Student: The target is a DUF1090 domain-containing protein from Pseudomonadaceae: MMPLMSYSNAIDQGVPTMNAKQHLLIAVTLCAMPALASEPLESLCQQKAEEIQRQLEIAEQAQNRGQVAGLTRALQGVQHNCSNEQLLNDAAREVREHTAEVREREAELSEAERSGDAEDVRKRTAKLEEAVEELEASRQALQALEAAQ

The starting minibinder is: DIEKSKERIRETLLDLFEVAEKDPSNVEAFQKLARQARKEFAVLEKLIEEALESGDPELTREADVAVIFLIIAQRRLENLQELFEQARAKLQ

In silico complex, binder last:
């Protein structure tokens, strides 16, 4: 087993768990009309559309008109211009971008250490840890897409 | 637990920085803290492996973050060792 260097699965179960349990409409929709769609969405695009629909329901219940409009446009975009390959490539790009941010924060921390400013070192350490959290989130998003294929 | 292990590593790396900044002639103190950091890295590595083998999704998520943390912490130790060597050279 390649325990530390392989970057095993990082799945964040806290993001939309309660919402997912309340939105059984996905199963009903798929059962009702899977064979009649003339242009079916690819699997990852279908999951993205279902997530947007869940968020749209929440925004409508909260009467958040701006969010409703934005989510409606996002849903239409997915229904007309989405592919599994595009979603995977975008997620992989985000991982690469956040990896570069972590390396940049590391370089900044190293510079603060050479300057001998202990308060700056503490500040840069906090910034680096924030970037690591962003990287972890992007890696979890990519891994979730890969698992859902 | 993984979070306590990460906190011990943070504290040890800060202690290493403080020795390099305030007491660069104290090779013994720096080397002792560096050995402590390496032992703490090994503890975290074992905790990560145990979490990944557990099959628990929450522990797996925590472990994946900790892998990234550990890689960065090992690189920080290398940078601190270089910083210490540079500070010692200035004393001569």

Tutor: The structures and binding effects, however plausible, are all predicted rather than measured.

Student: Binder Arg61 grazes target Gln140, and binder Arg76 rests on target Leu109. Does changing Arg61 to Gln and Arg76 to Trp weaken or strengthen the grip?

Tutor: Weakens it, in the prediction. No reliable pose emerges. Tryptophan may be too bulky beside Leu109, but either substitution could be responsible.

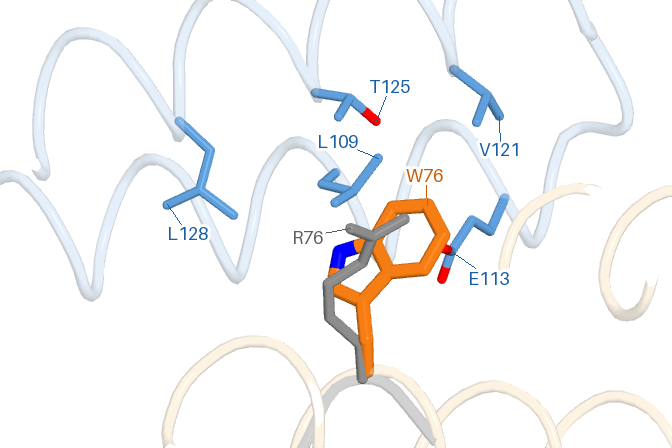
Arg76 to Trp near target Leu109 and Glu113, with the old side chain gray, the new orange and target residues blue. Only one of the repeated predictions is pictured each time, with dashes for its possible hydrogen bonds; the text follows the consensus of the predictions, so the two can differ.

Student: Binder Phe17 lies against target Glu113, Gly116, Ala118 and Val121. Is Phe17 to Glu favourable or unfavourable?

Tutor: Unfavourable for predicted binding. The pose is uncertain, but glutamate probably covers this patch poorly and may repel Glu113.

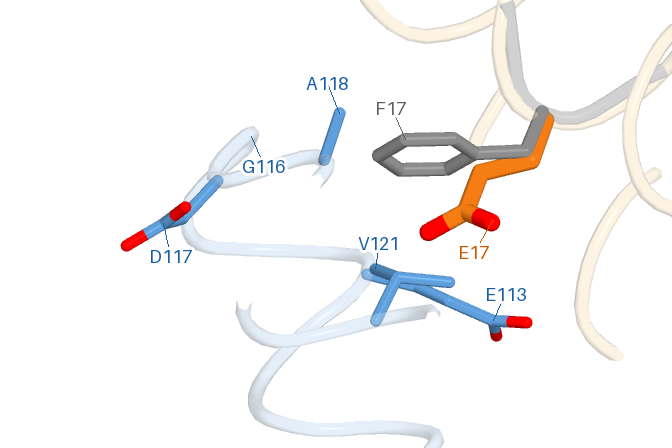
Phe17 to Glu near target Glu113, Ala118 and Val121.

Student: Binder Leu14 just reaches target Val121. True or false: with Leu14 to Phe, binding falls off.

Tutor: False; it is predicted to bind far better, and this variant becomes the parent sequence. The binder resettles with Phe14 against target Ala118, Val121 and Arg122. The ring likely covers nonpolar surface that leucine left exposed.

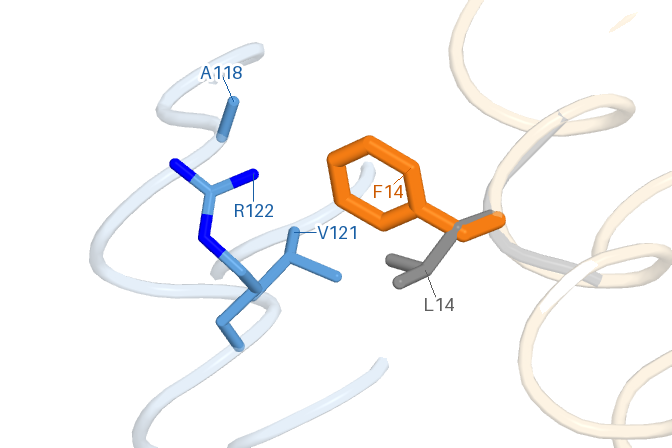
Leu14 to Phe near target Ala118, Val121 and Arg122.

Student: Binder Asp64 touches target Glu136, and binder Ile68 meets target Val132, Leu135 and Glu136. Do Asp64 to Asn and Ile68 to Leu loosen or tighten the grip?

Tutor: They tighten the modelled grip, and both are kept. Each retains its partners, while a shift brings binder Leu52 onto target Val28. Asparagine plausibly relieves repulsion from Glu136, though leucine's shape may also help.

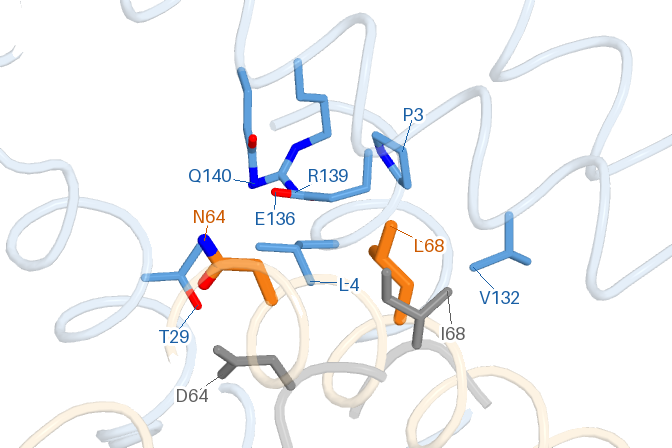
Asp64 to Asn and Ile68 to Leu near target Val132 and Glu136.

Student: Binder Ile72 contacts target Glu106 and Leu128; binder Gln74 contacts target Thr17. Are Ile72 to Arg and Gln74 to Tyr favourable or unfavourable?

Tutor: Strongly unfavourable, as computed, with no dependable pose. Burying a charge beside Leu128 could be costly, although tyrosine may share the blame.

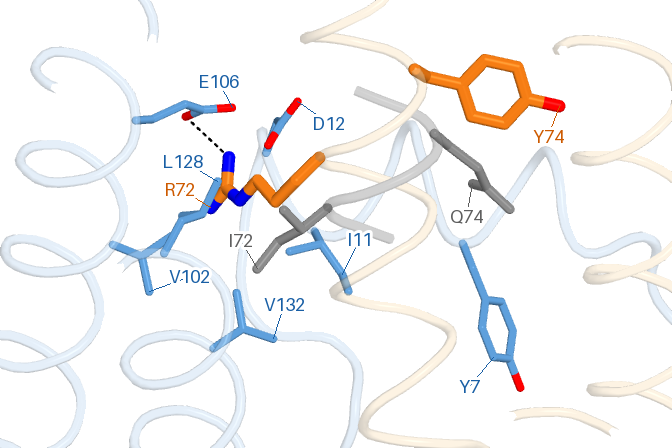
Ile72 to Arg and Gln74 to Tyr near target Glu106 and Leu128.

Student: Binder Arg76 lies on target Leu109 and forms a salt bridge with target Glu113. True or false: Arg76 to Leu binds less well than the parent sequence.

Tutor: True, predicted binding is far weaker. The binder cannot be placed reliably. Arginine presumably suits this spot by offering both a hydrocarbon stem and a charged tip; leucine offers only hydrocarbon.

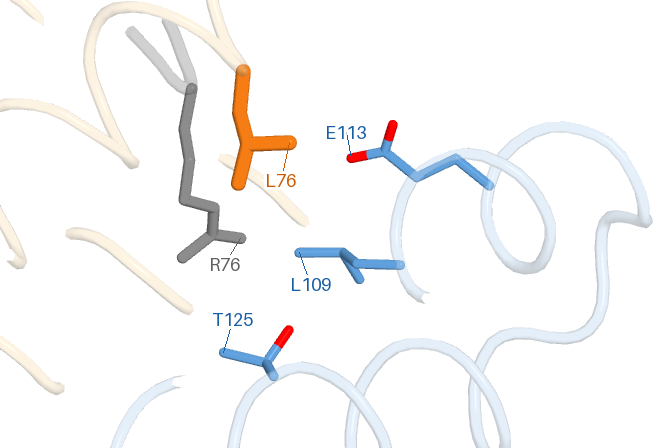
Arg76 to Leu near target Leu109 and Glu113.

Student: Binder Phe14 and Phe17 share target Ala118 and Val121. Do Phe14 to Met and Phe17 to Tyr weaken or strengthen the hold?

Tutor: They greatly weaken the predicted hold. Both keep their partners, Tyr17 hydrogen-bonds to target Asp117's backbone, and binder Glu18 pairs with target Arg122. But the binder moves, and its Leu52 and Leu80 leave target Val28 and Glu113. Added polar contacts apparently cannot replace the original fit.

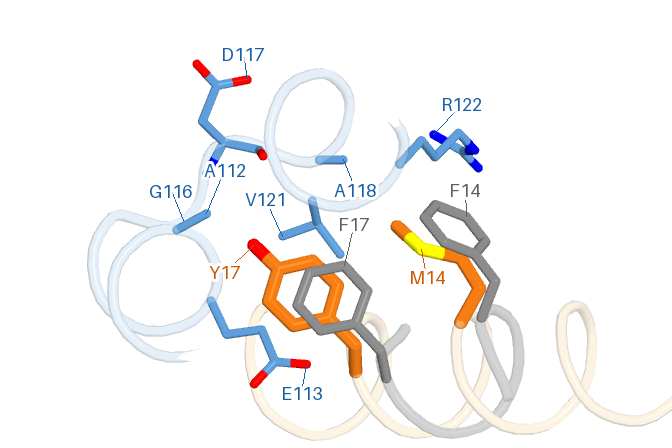
Phe14 to Met and Phe17 to Tyr near target Asp117, Val121 and Arg122.

Student: Binder Val65 touches target Glu133 and Glu136, and binder Gln74 touches target Thr17. Do Val65 to Ile and Gln74 to Asp help or hurt?

Tutor: Neither; the prediction looks neutral, so the parent sequence stays. Ile65 keeps the same neighbours, while Asp74 loses Thr17, suggesting that contact matters little.

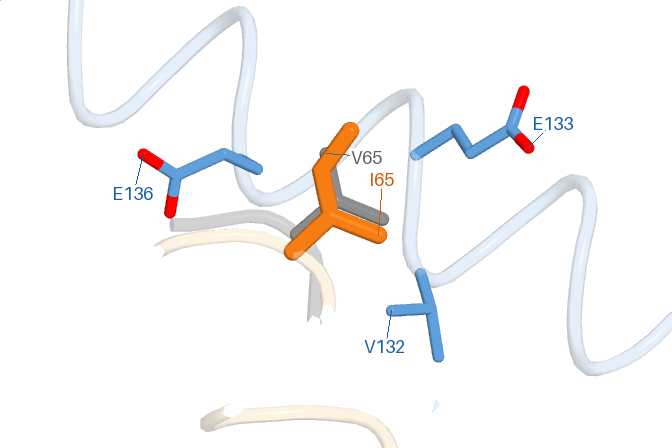
Val65 to Ile near target Glu133 and Glu136.

Student: Binder Leu52 meets target Val28, and binder Leu80 meets target Glu113. True or false: Leu52 to Phe with Leu80 to Asn reduces binding.

Tutor: True, computed binding drops sharply. Phe52 has no stable partner, Asn80 hardly reaches Glu113, and binder Arg76 loses its salt bridge. The previous variant loses the Val28 contact harmlessly, so disruption around Glu113 seems the likelier cause.

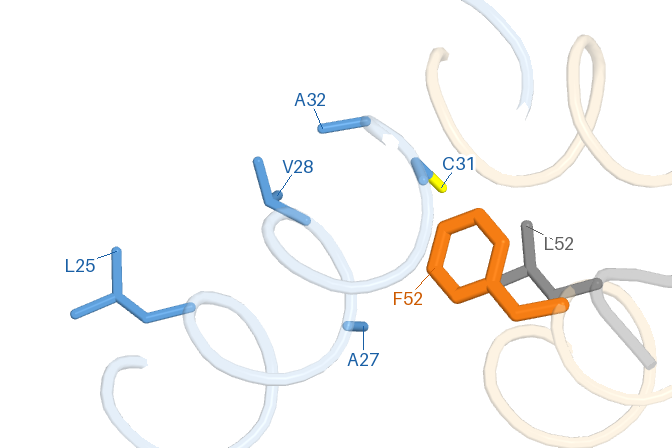
Leu52 to Phe near target Val28.

Student: Binder Glu11 has no lasting target contact, while binder Leu83 lies against target Glu113 and Arg114. Do Glu11 to Gln and Leu83 to Met weaken or strengthen the grip?

Tutor: Neither, the predicted grip is essentially unchanged, and they are not kept. Gln11 stays unengaged, and methionine seems to cover the same surface as leucine.

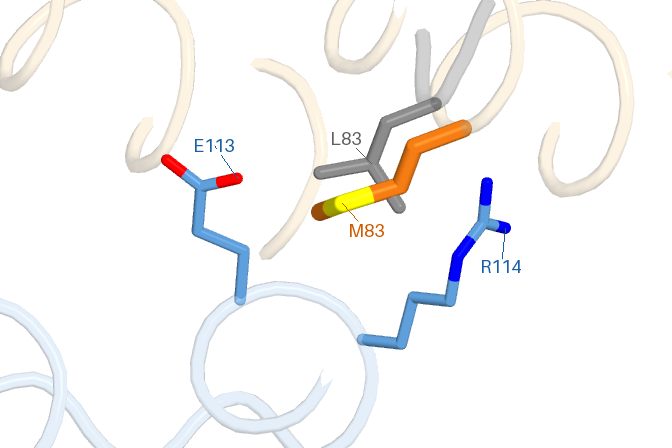
Leu83 to Met near target Glu113 and Arg114.

Student: Binder Gln74 rests on target Thr17, and binder Asn79 brushes target Ser110. Are Gln74 to Met and Asn79 to Gln favourable or unfavourable?

Tutor: Unfavourable, as modelled. Both contacts disappear as the pose shifts, but such modest losses do not clearly explain the result.

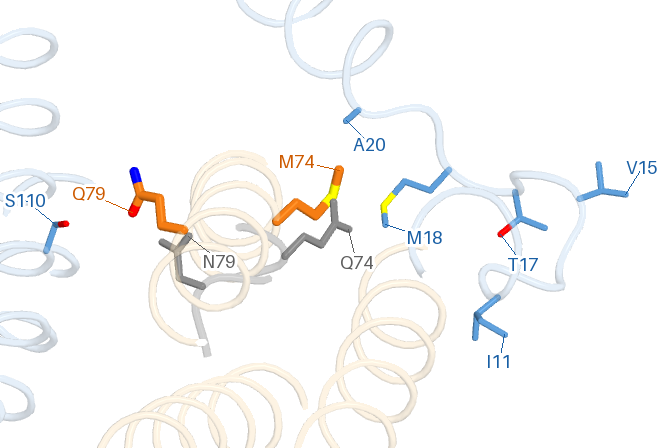
Gln74 to Met and Asn79 to Gln near target Thr17 and Ser110.

Student: Binder Phe14 covers target Ala118, Val121 and Arg122; binder Glu45 touches target Leu25. True or false: Phe14 to Trp with Glu45 to Ser binds less well.

Tutor: True, by prediction. Trp14 keeps those partners, but Ser45 loses Leu25. The larger ring may nudge the binder out of position, though its effect is not isolated.

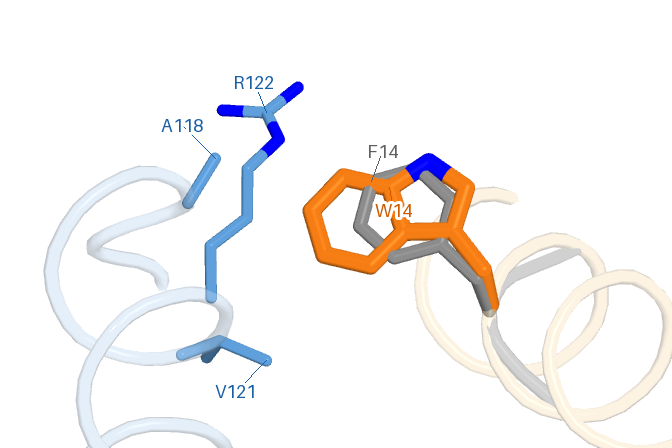
Phe14 to Trp near target Ala118, Val121 and Arg122.

Student: Binder Phe41 has no consistent target partner, and binder Arg75 skims target Glu106. Do Phe41 to Thr and Arg75 to Gly loosen or tighten the hold?

Tutor: They loosen the computed hold. Neither new residue engages the target, and binder Ile72 loses Glu106. Glycine's flexibility may destabilise the binder's third helix.

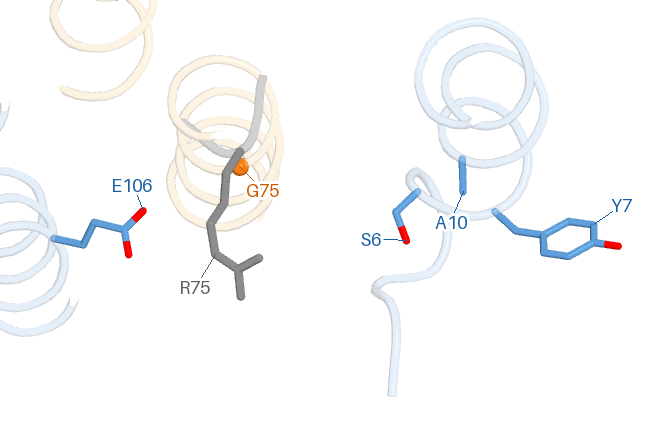
Arg75 to Gly near target Tyr7 and Glu106.

Student: Binder Glu49 lightly touches target Leu24 and Leu25. Is Glu49 to Phe, together with the unengaged Phe41 to Asn, favourable or unfavourable?

Tutor: Unfavourable in the prediction. Phe49 settles on Leu25, but binder Arg10 no longer lies against target Glu129. Both variants replacing Phe41 fare worse, so it may support the binder's own fold.

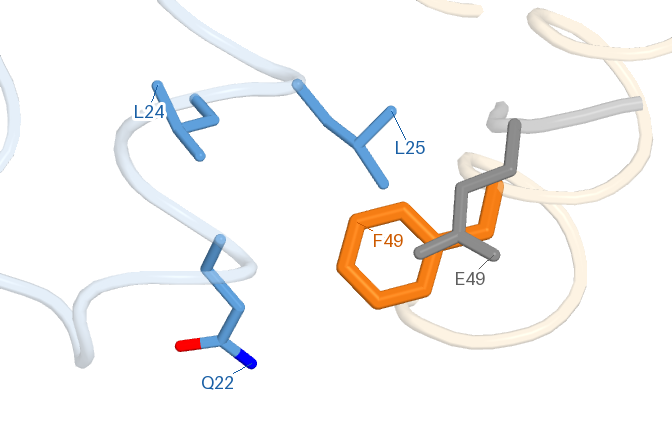
Glu49 to Phe near target Leu24 and Leu25.

Student: Binder Val67 contacts target Leu25, and binder Ile72 contacts target Glu106 and Leu128. True or false: Val67 to Ala with Ile72 to Leu weakens binding.

Tutor: False; predicted binding improves, and both enter the parent sequence. Ala67 loses its contact, while Leu72 additionally reaches target Val102. In the shifted pose, binder Arg61 meets target Gln140 and binder Asn64 hydrogen-bonds to target Glu136. Leucine's branching may fit better, or the smaller alanine may permit the shift.

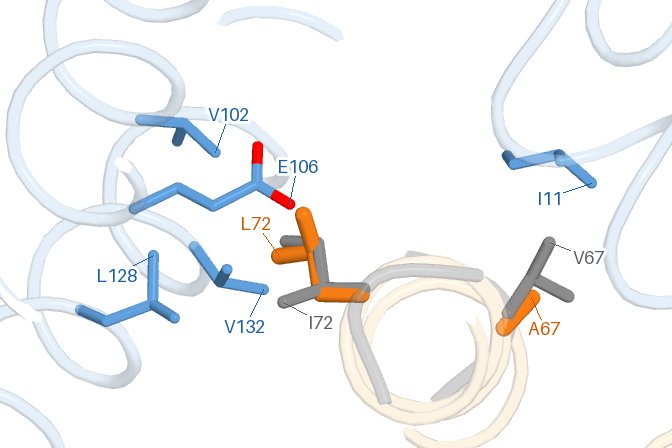
Val67 to Ala and Ile72 to Leu near target Val102, Glu106 and Leu128.

Student: Binder Glu53 makes no persistent target contact. Does Glu53 to Leu weaken or strengthen the grip?

Tutor: Neither, the modelled grip is about the same, probably because leucine also stays clear of the target. It is not carried forward.

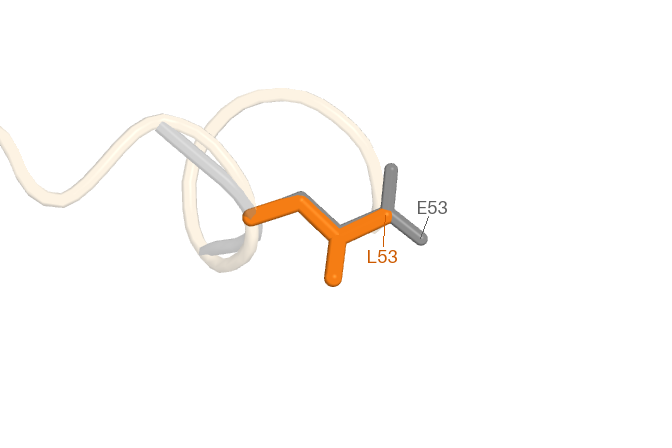
Glu53 to Leu, with no target residue close enough to draw.

Student: Binder Leu72 sits against target Val102, Glu106 and Leu128, while binder Gln74 now lacks a regular partner. Are Leu72 to Trp and Gln74 to Leu favourable or unfavourable?

Tutor: Very unfavourable for expected binding, with no trustworthy pose. Tryptophan, like arginine earlier, may be too large at 72, though both variants also alter position 74.

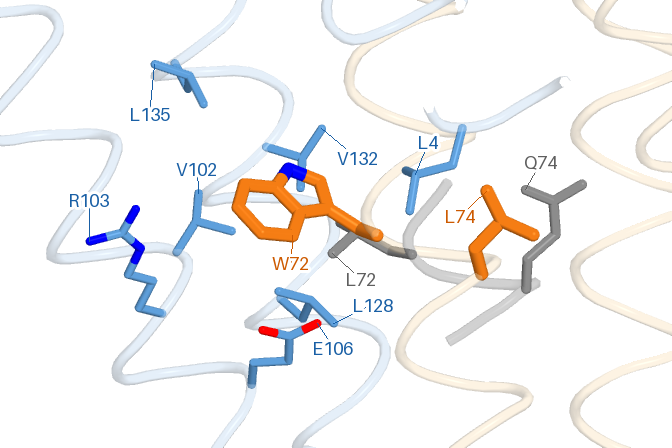
Leu72 to Trp and Gln74 to Leu near target Val102, Glu106 and Leu128.

Student: Binder Arg61 hydrogen-bonds to target Gln140, and binder Arg76 engages target Leu109 and Glu113. True or false: Arg61 to Lys with Arg76 to Lys binds less well.

Tutor: True, far less well in the prediction. Lys76 keeps both contacts and adds a hydrogen bond to target Thr125, but Lys61 loses Gln140, and binder Ile71 and Leu80 leave target Ile11 and Glu113. Charge alone seems insufficient; arginine's reach and broad tip may matter at either position.

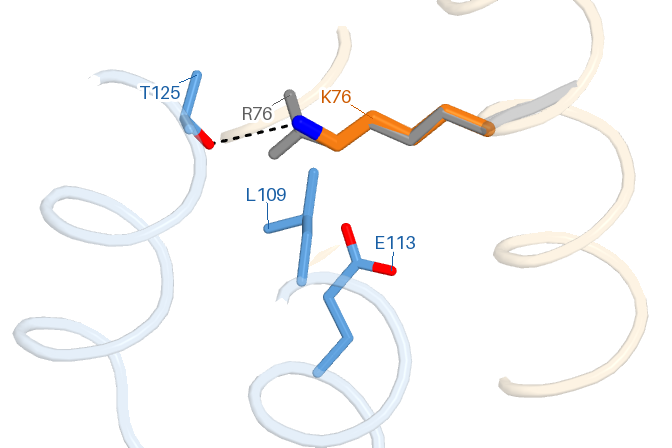
Arg76 to Lys near target Leu109, Glu113 and Thr125.

Student: Which design ranks best overall?

Tutor: The one combining Leu14 to Phe, Asp64 to Asn, Val67 to Ala, Ile68 to Leu and Ile72 to Leu, predicted to bind far better than the start: DIEKSKERIRETLFDLFEVAEKDPSNVEAFQKLARQARKEFAVLEKLIEEALESGDPELTREANVAALFLILAQRRLENLQELFEQARAKLQ

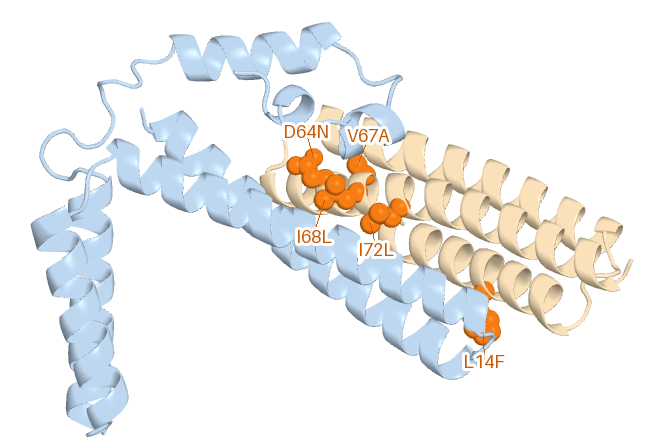
The final complex, with the target pale blue, the binder pale orange and side chains differing from the start as orange spheres.

Student: What does this target want from a binder?

Tutor: On the binder's first helix, the predictions favour phenylalanines at 14 and 17, covering target Ala118 and Val121. On the third, they favour Arg76 spanning target Leu109 and Glu113. Single substitutions support these choices.

Paired substitutions suggest the rest: a neutral Asn64 beside target Glu136, leucines at 68 and 72 against target Val132 and Leu128, Leu80 against target Glu113, and Arg61 reaching target Gln140. Binder positions 65 and 83 appear to tolerate similar nonpolar side chains.

The predictions argue against an acid at binder position 17 or leucine at 76 and, less directly, against bulky or charged residues at 72, glycine at 75 and small polar replacements for Phe41.